A protein surface that mixes hydrophobic side chains, charged groups and exposed backbone poses a chemical problem: a binder has to cover the greasy parts without stripping water from polar groups that it cannot pair. The target here, the AraC-type arabinose-binding/dimerisation domain-containing protein of an Acidobacteriota bacterium, presents such a surface across its strands and loops.

Target sequence: MRYYHWDELESVALSGDSLRKFVAGEQVSIVRTETSKGTCMPDRCFPHEAFIVVLEGAWRVRVNGHDVVVGSNQLLHLPPYARHDVESLERTLALEILPEPNASSVALSEVEPIMEDENYLWGV

The starting design, an 85-residue minibinder: GKPLKIKVKAKKLGKKEYLFKFESGDREIYVVTVPAGKYIKYFVVDIDTKTGSETLSPYRVPKEDVKSPKEIYLAALKIVLKILQ

Predicted structure:
Amino acid sequence: MRYYHWDELESVALSGDSLRKFVAGEQVSIVRTETSKGTCMPDRCFPHEAFIVVLEGAWRVRVNGHDVVVGSNQLLHLPPYARHDVESLERTLALEILPEPNASSVALSEVEPIMEDENYLWGV
Amino acid sequence: GKPLKIKVKAKKLGKKEYLFKFESGDREIYVVTVPAGKYIKYFVVDIDTKTGSETLSPYRVPKEDVKSPKEIYLAALKIVLKILQ
């Protein structure tokens, strides 16, 4: 059993103005995504189903040309591989709930690349 | 196969928690590692910088297979190389 407080987790800044916090369970994981008003996250795709739960604000989610506005205390289910666009209509705090993928095991010994760059910087 | 030119940056977020950023061509691939039970979960966010297109894919590696920071990084790199094929 592990207790979490979102404020104690590090934020990861990715593309655009999205800030993400990652919590991993054994079978389910939760990503908390914070976006500023006007942020666009186009052409998103998950290899598994997902639930998007909006805690504060609103996301406009477009799937197959259809828009759904997901606001506070609302949620949306996405089937596996559903390509979707997201537009943040106001400052939005959302949870993205992800299952463990069915084909999660990667045979690491099967990768045969030629690399010229090095692993770096173990620390801040 | 072809040699891959990959630039890598890393940041420690906490105990066995890292952010790796891999850059290759028009792809930016972020890997966030988070311990979960007997595994380290690898959240892979793959971004096409031309379009802004994003894929989020979770992976996992047994903790016993990645005991050092270097081993944690090497597992992330192997996942990224498979994605870049």

All structures and binding effects described here are computed, not measured.

At the start, binder strands 2 to 4 lie against target V12, L14, F22 and A24. Strand 5 runs along the target loop from D43 to P47 and on toward target E100, while the binder's helix meets target L108 and M115. Each variant is made from the running best, and its changes are carried forward only if the prediction improves. Residues belong to the binder unless marked as the target's.

## Variant 1: L13T, V32Y, V45I and Y73L

With L13T, V32Y, V45I and Y73L, the predicted interface is worse than that of the starting design. Loop position 13 still meets target E10, and position 32 in strand 3 still covers target V12 and F22. In strand 4, I45 keeps target L14 and adds target F22, while helix position 73 stays peripheral. Elsewhere, L81 loses target M115. The contacts do not single out a culprit.

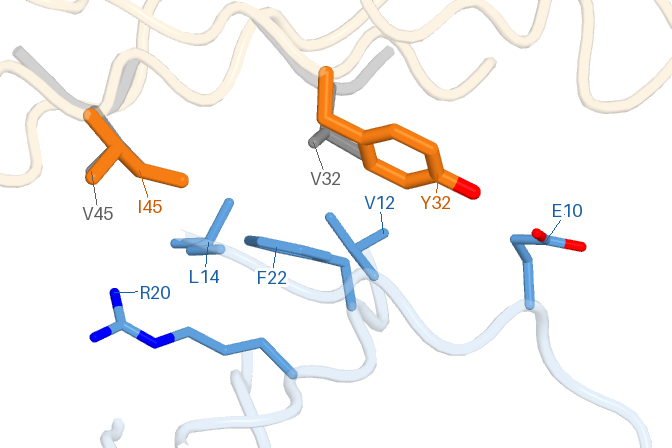
V32Y and V45I near target V12, L14 and F22, with old side chains gray, new ones orange and target residues blue. Here and below, any dashes link polar atoms that lie close in one sampled model; the text goes by what most predictions agree on, which may be fewer bonds.

## Variant 2: R60L

In this binder, R60L is predicted to leave binding about the same. Leucine gives up this strand 5 position's salt bridge with target E100, but rests against target E100 and A103. Exposed salt bridges compete with water, so added nonpolar contact may be enough to compensate.

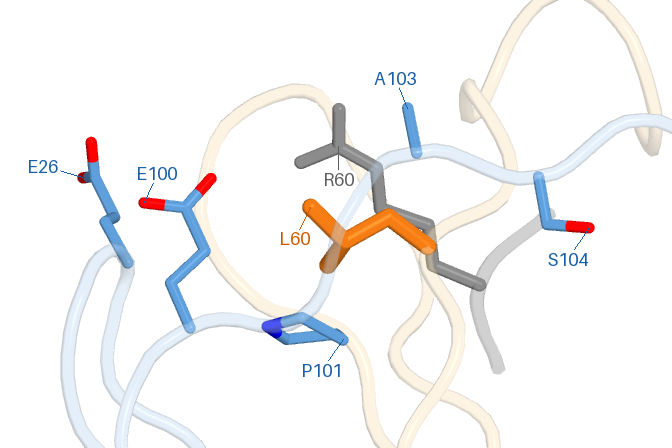
R60L beside target E100, P101 and A103.

## Variant 3: K70I

Following K70I, modelled binding is essentially unaltered. Neither lysine nor isoleucine at this helix position keeps a lasting contact with the target, so the new hydrophobic side chain probably has little to bury against.

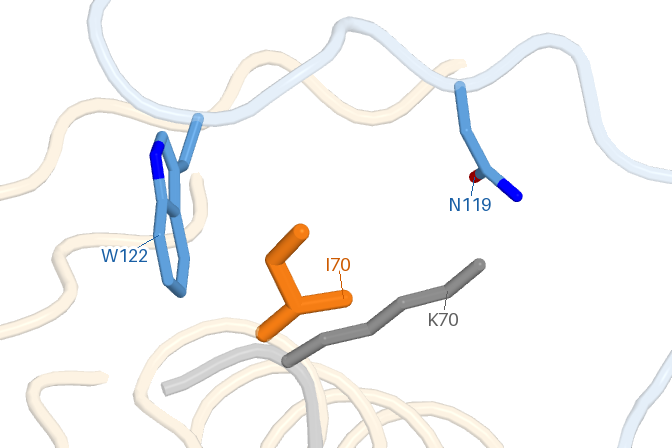
K70I with target N119 and W122.

## Variant 4: L4V

The L4V variant is expected to bind about as strongly as the running best. Leucine in the N-terminal loop only grazes target M115 and E116, and the shorter valine only grazes target I114. One marginal contact replaces another.

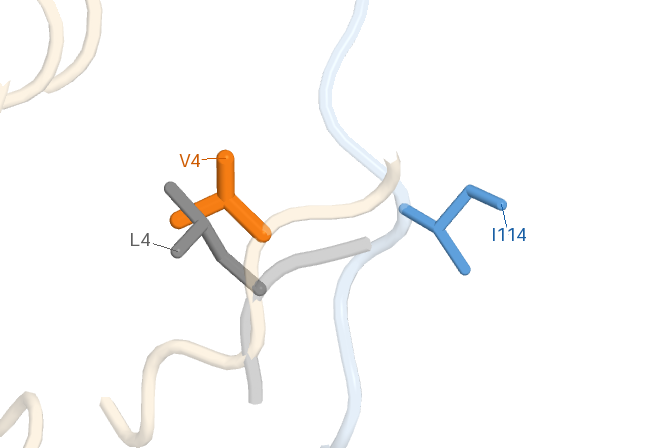
L4V near target I114.

## Variant 5: K12I

For K12I, predicted binding is flat. The strand 1 lysine has no stable partner on the target, and isoleucine merely brushes target W122, G123 and V124. So light a touch at a chain end probably buries little surface.

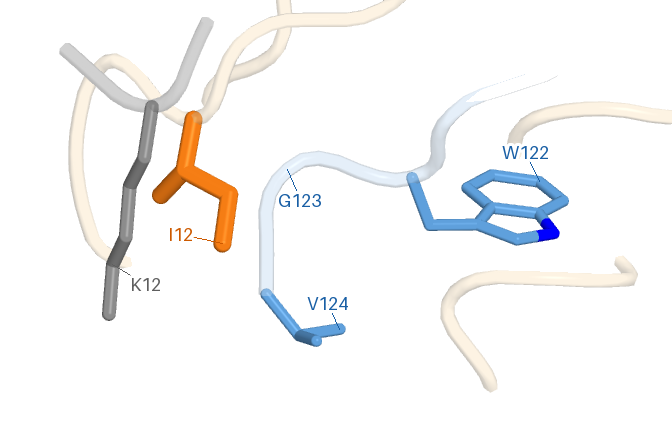
K12I with target W122, G123 and V124.

## Variant 6: L13M

The computed interface for L13M is likely equal to that of the running best. Leucine in this loop lies against target E10, and the longer, more flexible methionine also reaches target V12. L81 meanwhile loses target M115, as in every variant so far, mostly with no apparent cost.

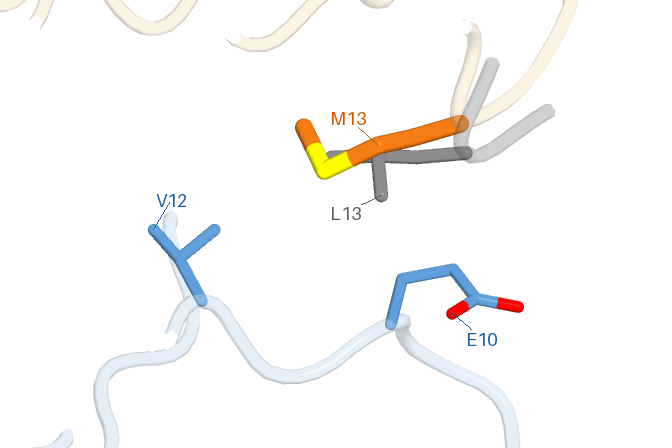
L13M beside target E10 and V12.

## Variant 7: P58I

In this binder, P58I boosts predicted binding. Proline in strand 5 touches target P101; isoleucine keeps that contact and extends to target L98, while F43 gains target V31.

Two explanations are plausible. The branched side chain may fill this hydrophobic corner better, and replacing proline restores a backbone NH in a residue well suited to a strand. P58I is carried forward in the new running best.

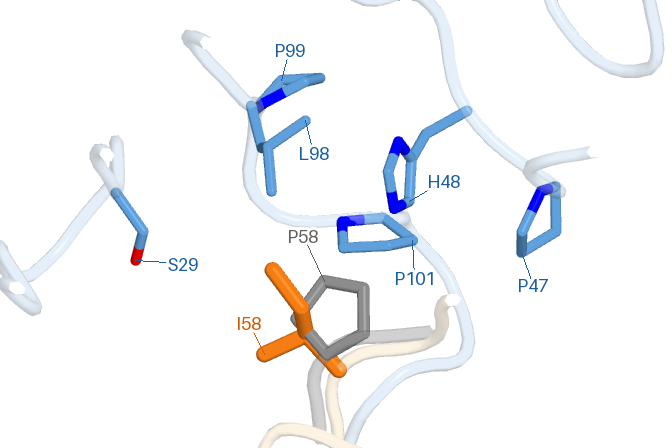
P58I among target H48, L98, P99 and P101.

## Variant 8: Y18D

Following Y18D, modelled binding is reduced. Neither residue at this strand 2 position holds a steady target contact, although L13 loses target E10. Direct contacts explain little here. Aspartate is a poor strand former, so the cost may arise within the binder's own sheet.

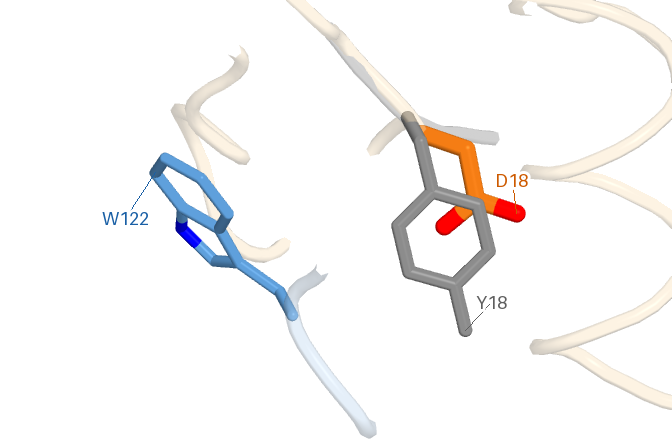
Y18D with target W122.

## Variant 9: D65E

The D65E variant is predicted to be neither stronger nor weaker than the running best. This loop residue keeps its charge and only skims target L108 at either length. The binder shifts on the target and L77 loses target M115, apparently at little cost.

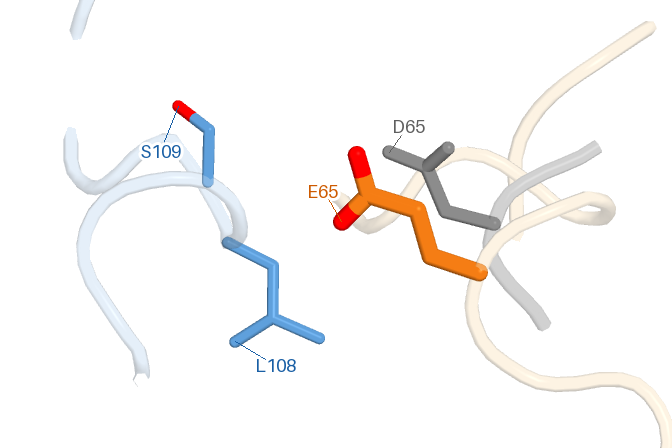
D65E near target L108 and S109.

## Variant 10: K2A

For K2A, computed binding holds level. Neither side chain engages the target from the N-terminal loop, which fits the indifference to losing this charge.

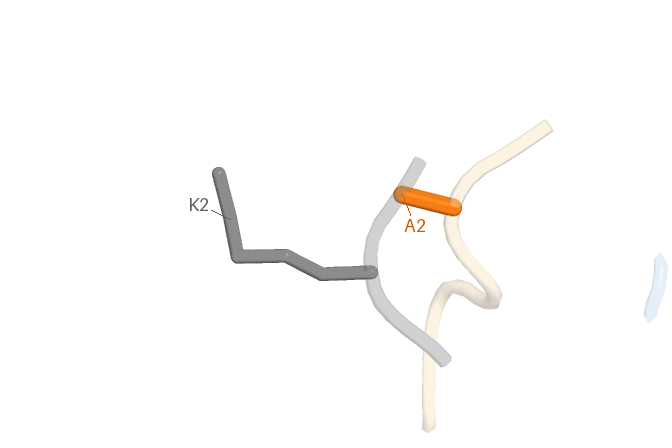
K2A, with no target residue close enough to be drawn.

## Variant 11: L19Y, F43Q, V61F and L77I

With L19Y, F43Q, V61F and L77I, the predicted interface is far worse than that of the running best. Beforehand, L19 in strand 2 meets target V12, and F43 in strand 4 covers target F22, A24, S29 and V31. V61 in strand 5 grazes target V106, and helical L77 meets target M115.

The variant cannot be placed reliably on the target, so its contacts are unknown. F43Q is a natural suspect, because it puts a polar amide where a ring covers a largely hydrophobic patch, but none of these changes is tested alone.

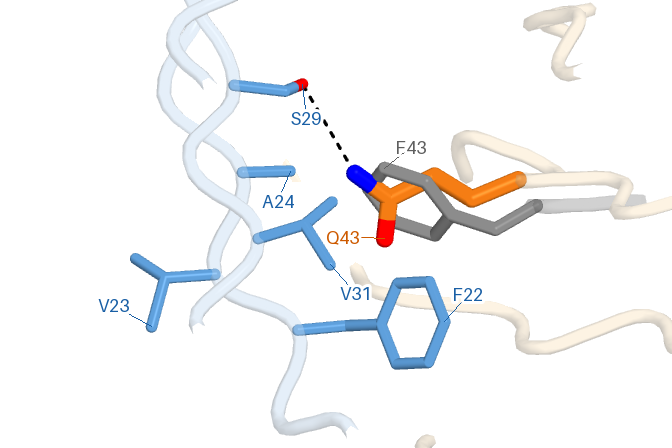
F43Q with target F22, A24, S29 and V31.

## Variant 12: I6L

In this binder, I6L is not expected to alter binding appreciably. The loop isoleucine lightly touches target E118 and N119, and its isomer leucine only brushes target N119. Branching seems to matter little in so loose a fit.

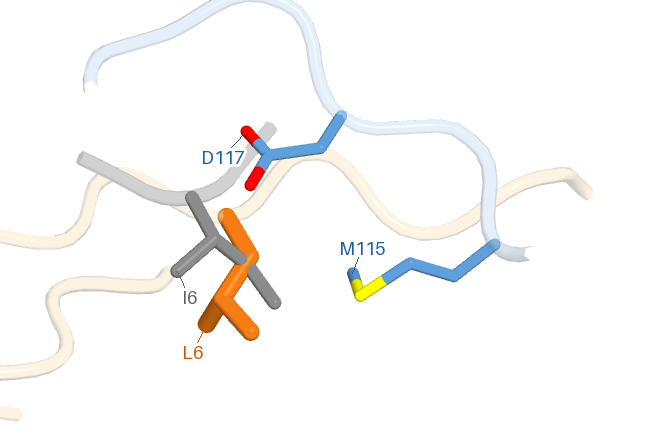
I6L near target M115 and D117.

## Variant 13: K78R

Following K78R, predicted binding is much the same. Lysine on the helix lies against target L108 and V111. Arginine keeps the charge and these contacts and adds target V106, while L77 loses target M115. Contact appears to be redistributed with no net benefit.

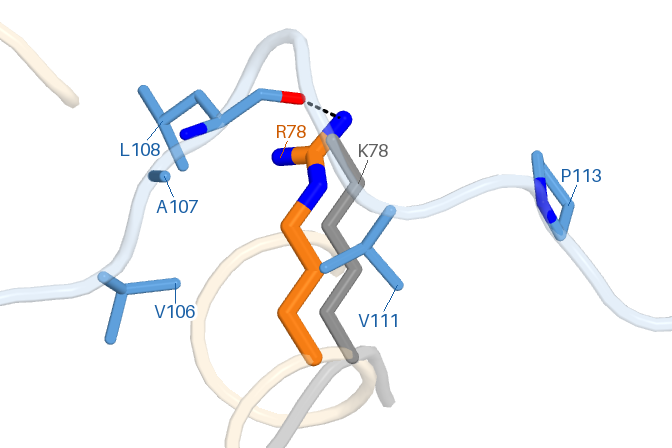
K78R beside target V106, L108 and V111.

## Variant 14: I58Y

Built from the running best, the I58Y variant is predicted to be the weaker binder. Tyrosine retains isoleucine's contacts with target L98 and P101, adds target H48, P99 and E100, and hydrogen bonds to the backbone of target P99. However, F43 loses target V31, the contact that arrived with isoleucine.

More contacts need not mean a better fit. Proline may underfill this corner, while tyrosine may be bulky enough to disturb neighbouring packing. I58 stays.

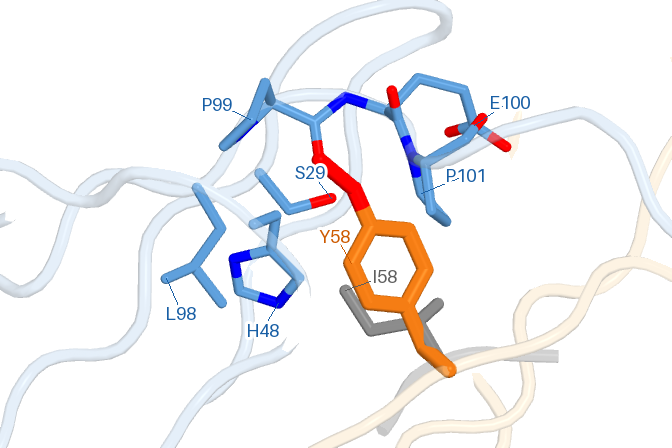
I58Y among target H48, L98, P99, E100 and P101.

## Variant 15: Y73M

For Y73M, modelled binding is flat. In the running best, this helix tyrosine rests on target W122, whereas methionine finds no lasting partner. Either the aromatic contact is worth little, or a new one between R60 and target S104 offsets its loss.

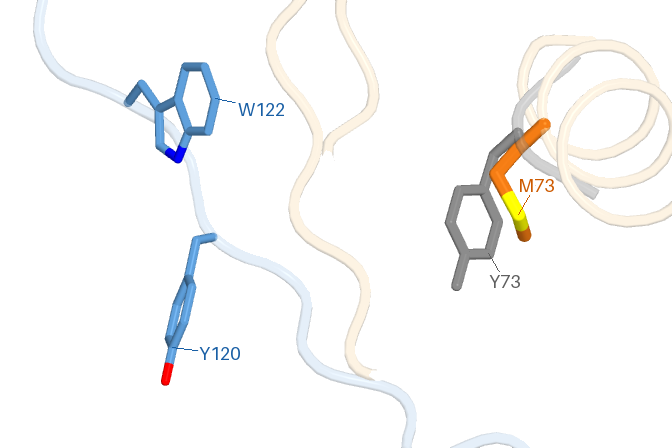
Y73M with target Y120 and W122.

## Variant 16: Y30S

The computed interface for Y30S is likely better than that of the running best. Tyrosine in strand 3 lies against target L14, which serine hardly reaches. Contacts appear elsewhere, though: K21 hydrogen bonds to the backbone of target A13, E17 forms a salt bridge with target R2, and L13 meets target V12.

Removing the ring may let this part of the sheet settle closer to the target. Y30S joins P58I in the running best.

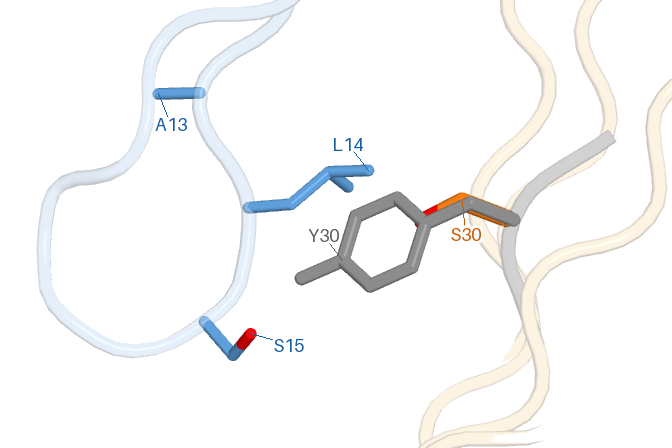
Y30S beside target A13, L14 and S15.

## Variant 17: V45I

In this binder, V45I alone has no clear effect on predicted binding. The extra carbon lets this strand 4 residue reach target F22 as well as target L14, and A10 gains target W122. In exchange, L13 loses target V12 and E17 loses its salt bridge with target R2, so the effects may cancel.

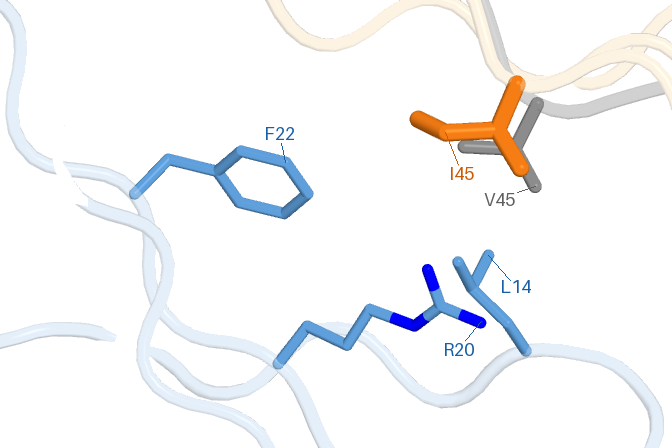
V45I near target L14, R20 and F22.

## Variant 18: P3K, V45I, S57D and L81D

Following P3K, V45I, S57D and L81D together, predicted binding is enhanced. I45 again adds target F22, and position 57 in strand 5 touches target P47 as either serine or aspartate. Loop position 3 stays off the target, and helix position 81 gives up a faint contact with target I114.

Since V45I alone is neutral on the same background, the gain seems to need at least one of the other changes, but the contacts do not reveal which or why. All four are carried forward.

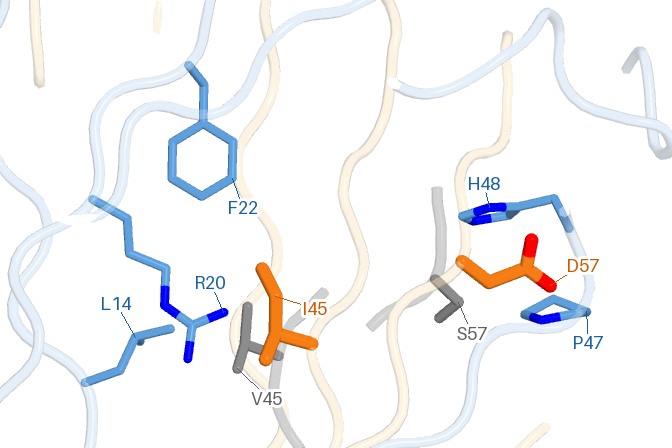
V45I and S57D with target L14, F22, P47 and H48.

## Variant 19: E54R, R60Q, K70Q and Y73H

For E54R, R60Q, K70Q and Y73H, computed binding is down. E54 in strand 5 forms salt bridges with target R20 and R44. Arginine preserves the backbone hydrogen bonds to target D43 and C45 and lies against target M41 and R44, but loses the bridges and brings positive charge close to target R20.

Q60 forfeits the salt bridge with target E100. On the helix, Q70 loses a slight touch on target W122, and H73 trades contact with that tryptophan for a hydrogen bond to target D117. The charge reversal is the likeliest cause, since other single changes at 60, 70 and 73 are tolerated, but it is not isolated.

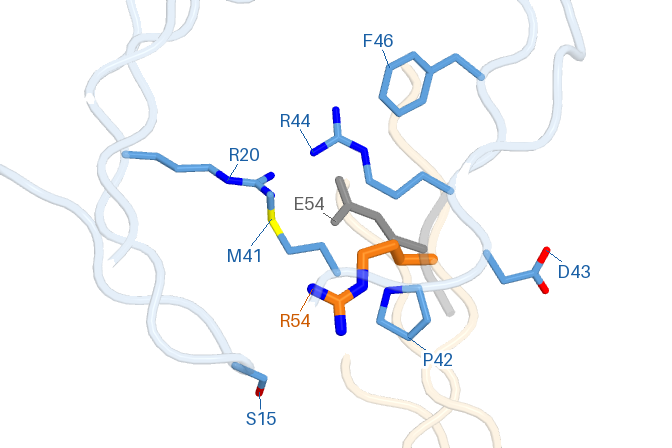
E54R among target R20, M41, D43 and R44.

## What this target wants from a binder

The best design overall is variant 18, which carries P3K, Y30S, V45I, S57D, P58I and L81D. It is predicted to bind far better than the start, and its interface is modelled with confidence.

Final sequence: GKKLKIKVKAKKLGKKEYLFKFESGDREISVVTVPAGKYIKYFVIDIDTKTGSETLDIYRVPKEDVKSPKEIYLAALKIVDKILQ

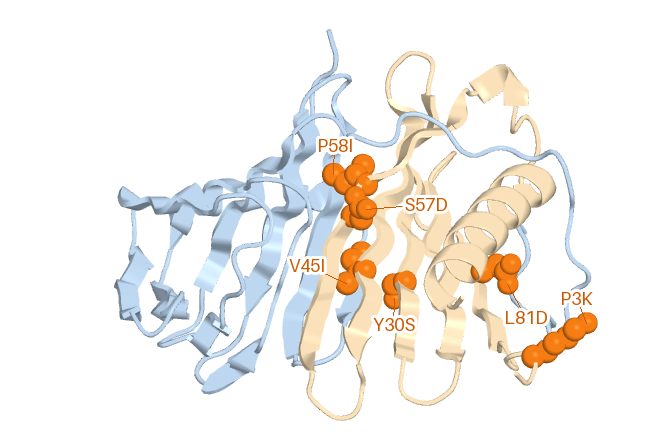
The final complex, with the target pale blue, the binder pale orange and side chains that differ from the start as orange spheres.

The predictions favor a hydrophobic sheet face, in which L19, V32, V34, F43 and I45 cover target V12, L14, F22, A24 and V31. The aromatic F43 sits at its centre, and either valine or isoleucine serves at 45. Size matters at the edges: serine is preferred to tyrosine at 30, and isoleucine to both proline and tyrosine at 58, where it joins L56 against target L98.

The favored designs also match the surrounding polar groups. An acidic residue at 54 faces target R20 and R44, while strand 5 hydrogen bonds to the backbone of target D43 and C45. K41 and R60 pair with target E100, although leucine is tolerated at 60.

The predictions argue against tyrosine at 58 and aspartate at 18 and, less certainly because they come from combined changes, against a polar residue at 43 or a positive one at 54. Single changes in the N-terminal loop and the helix make little predicted difference, so the computed advantage appears to lie mainly in a closely fitting sheet bordered by complementary charges.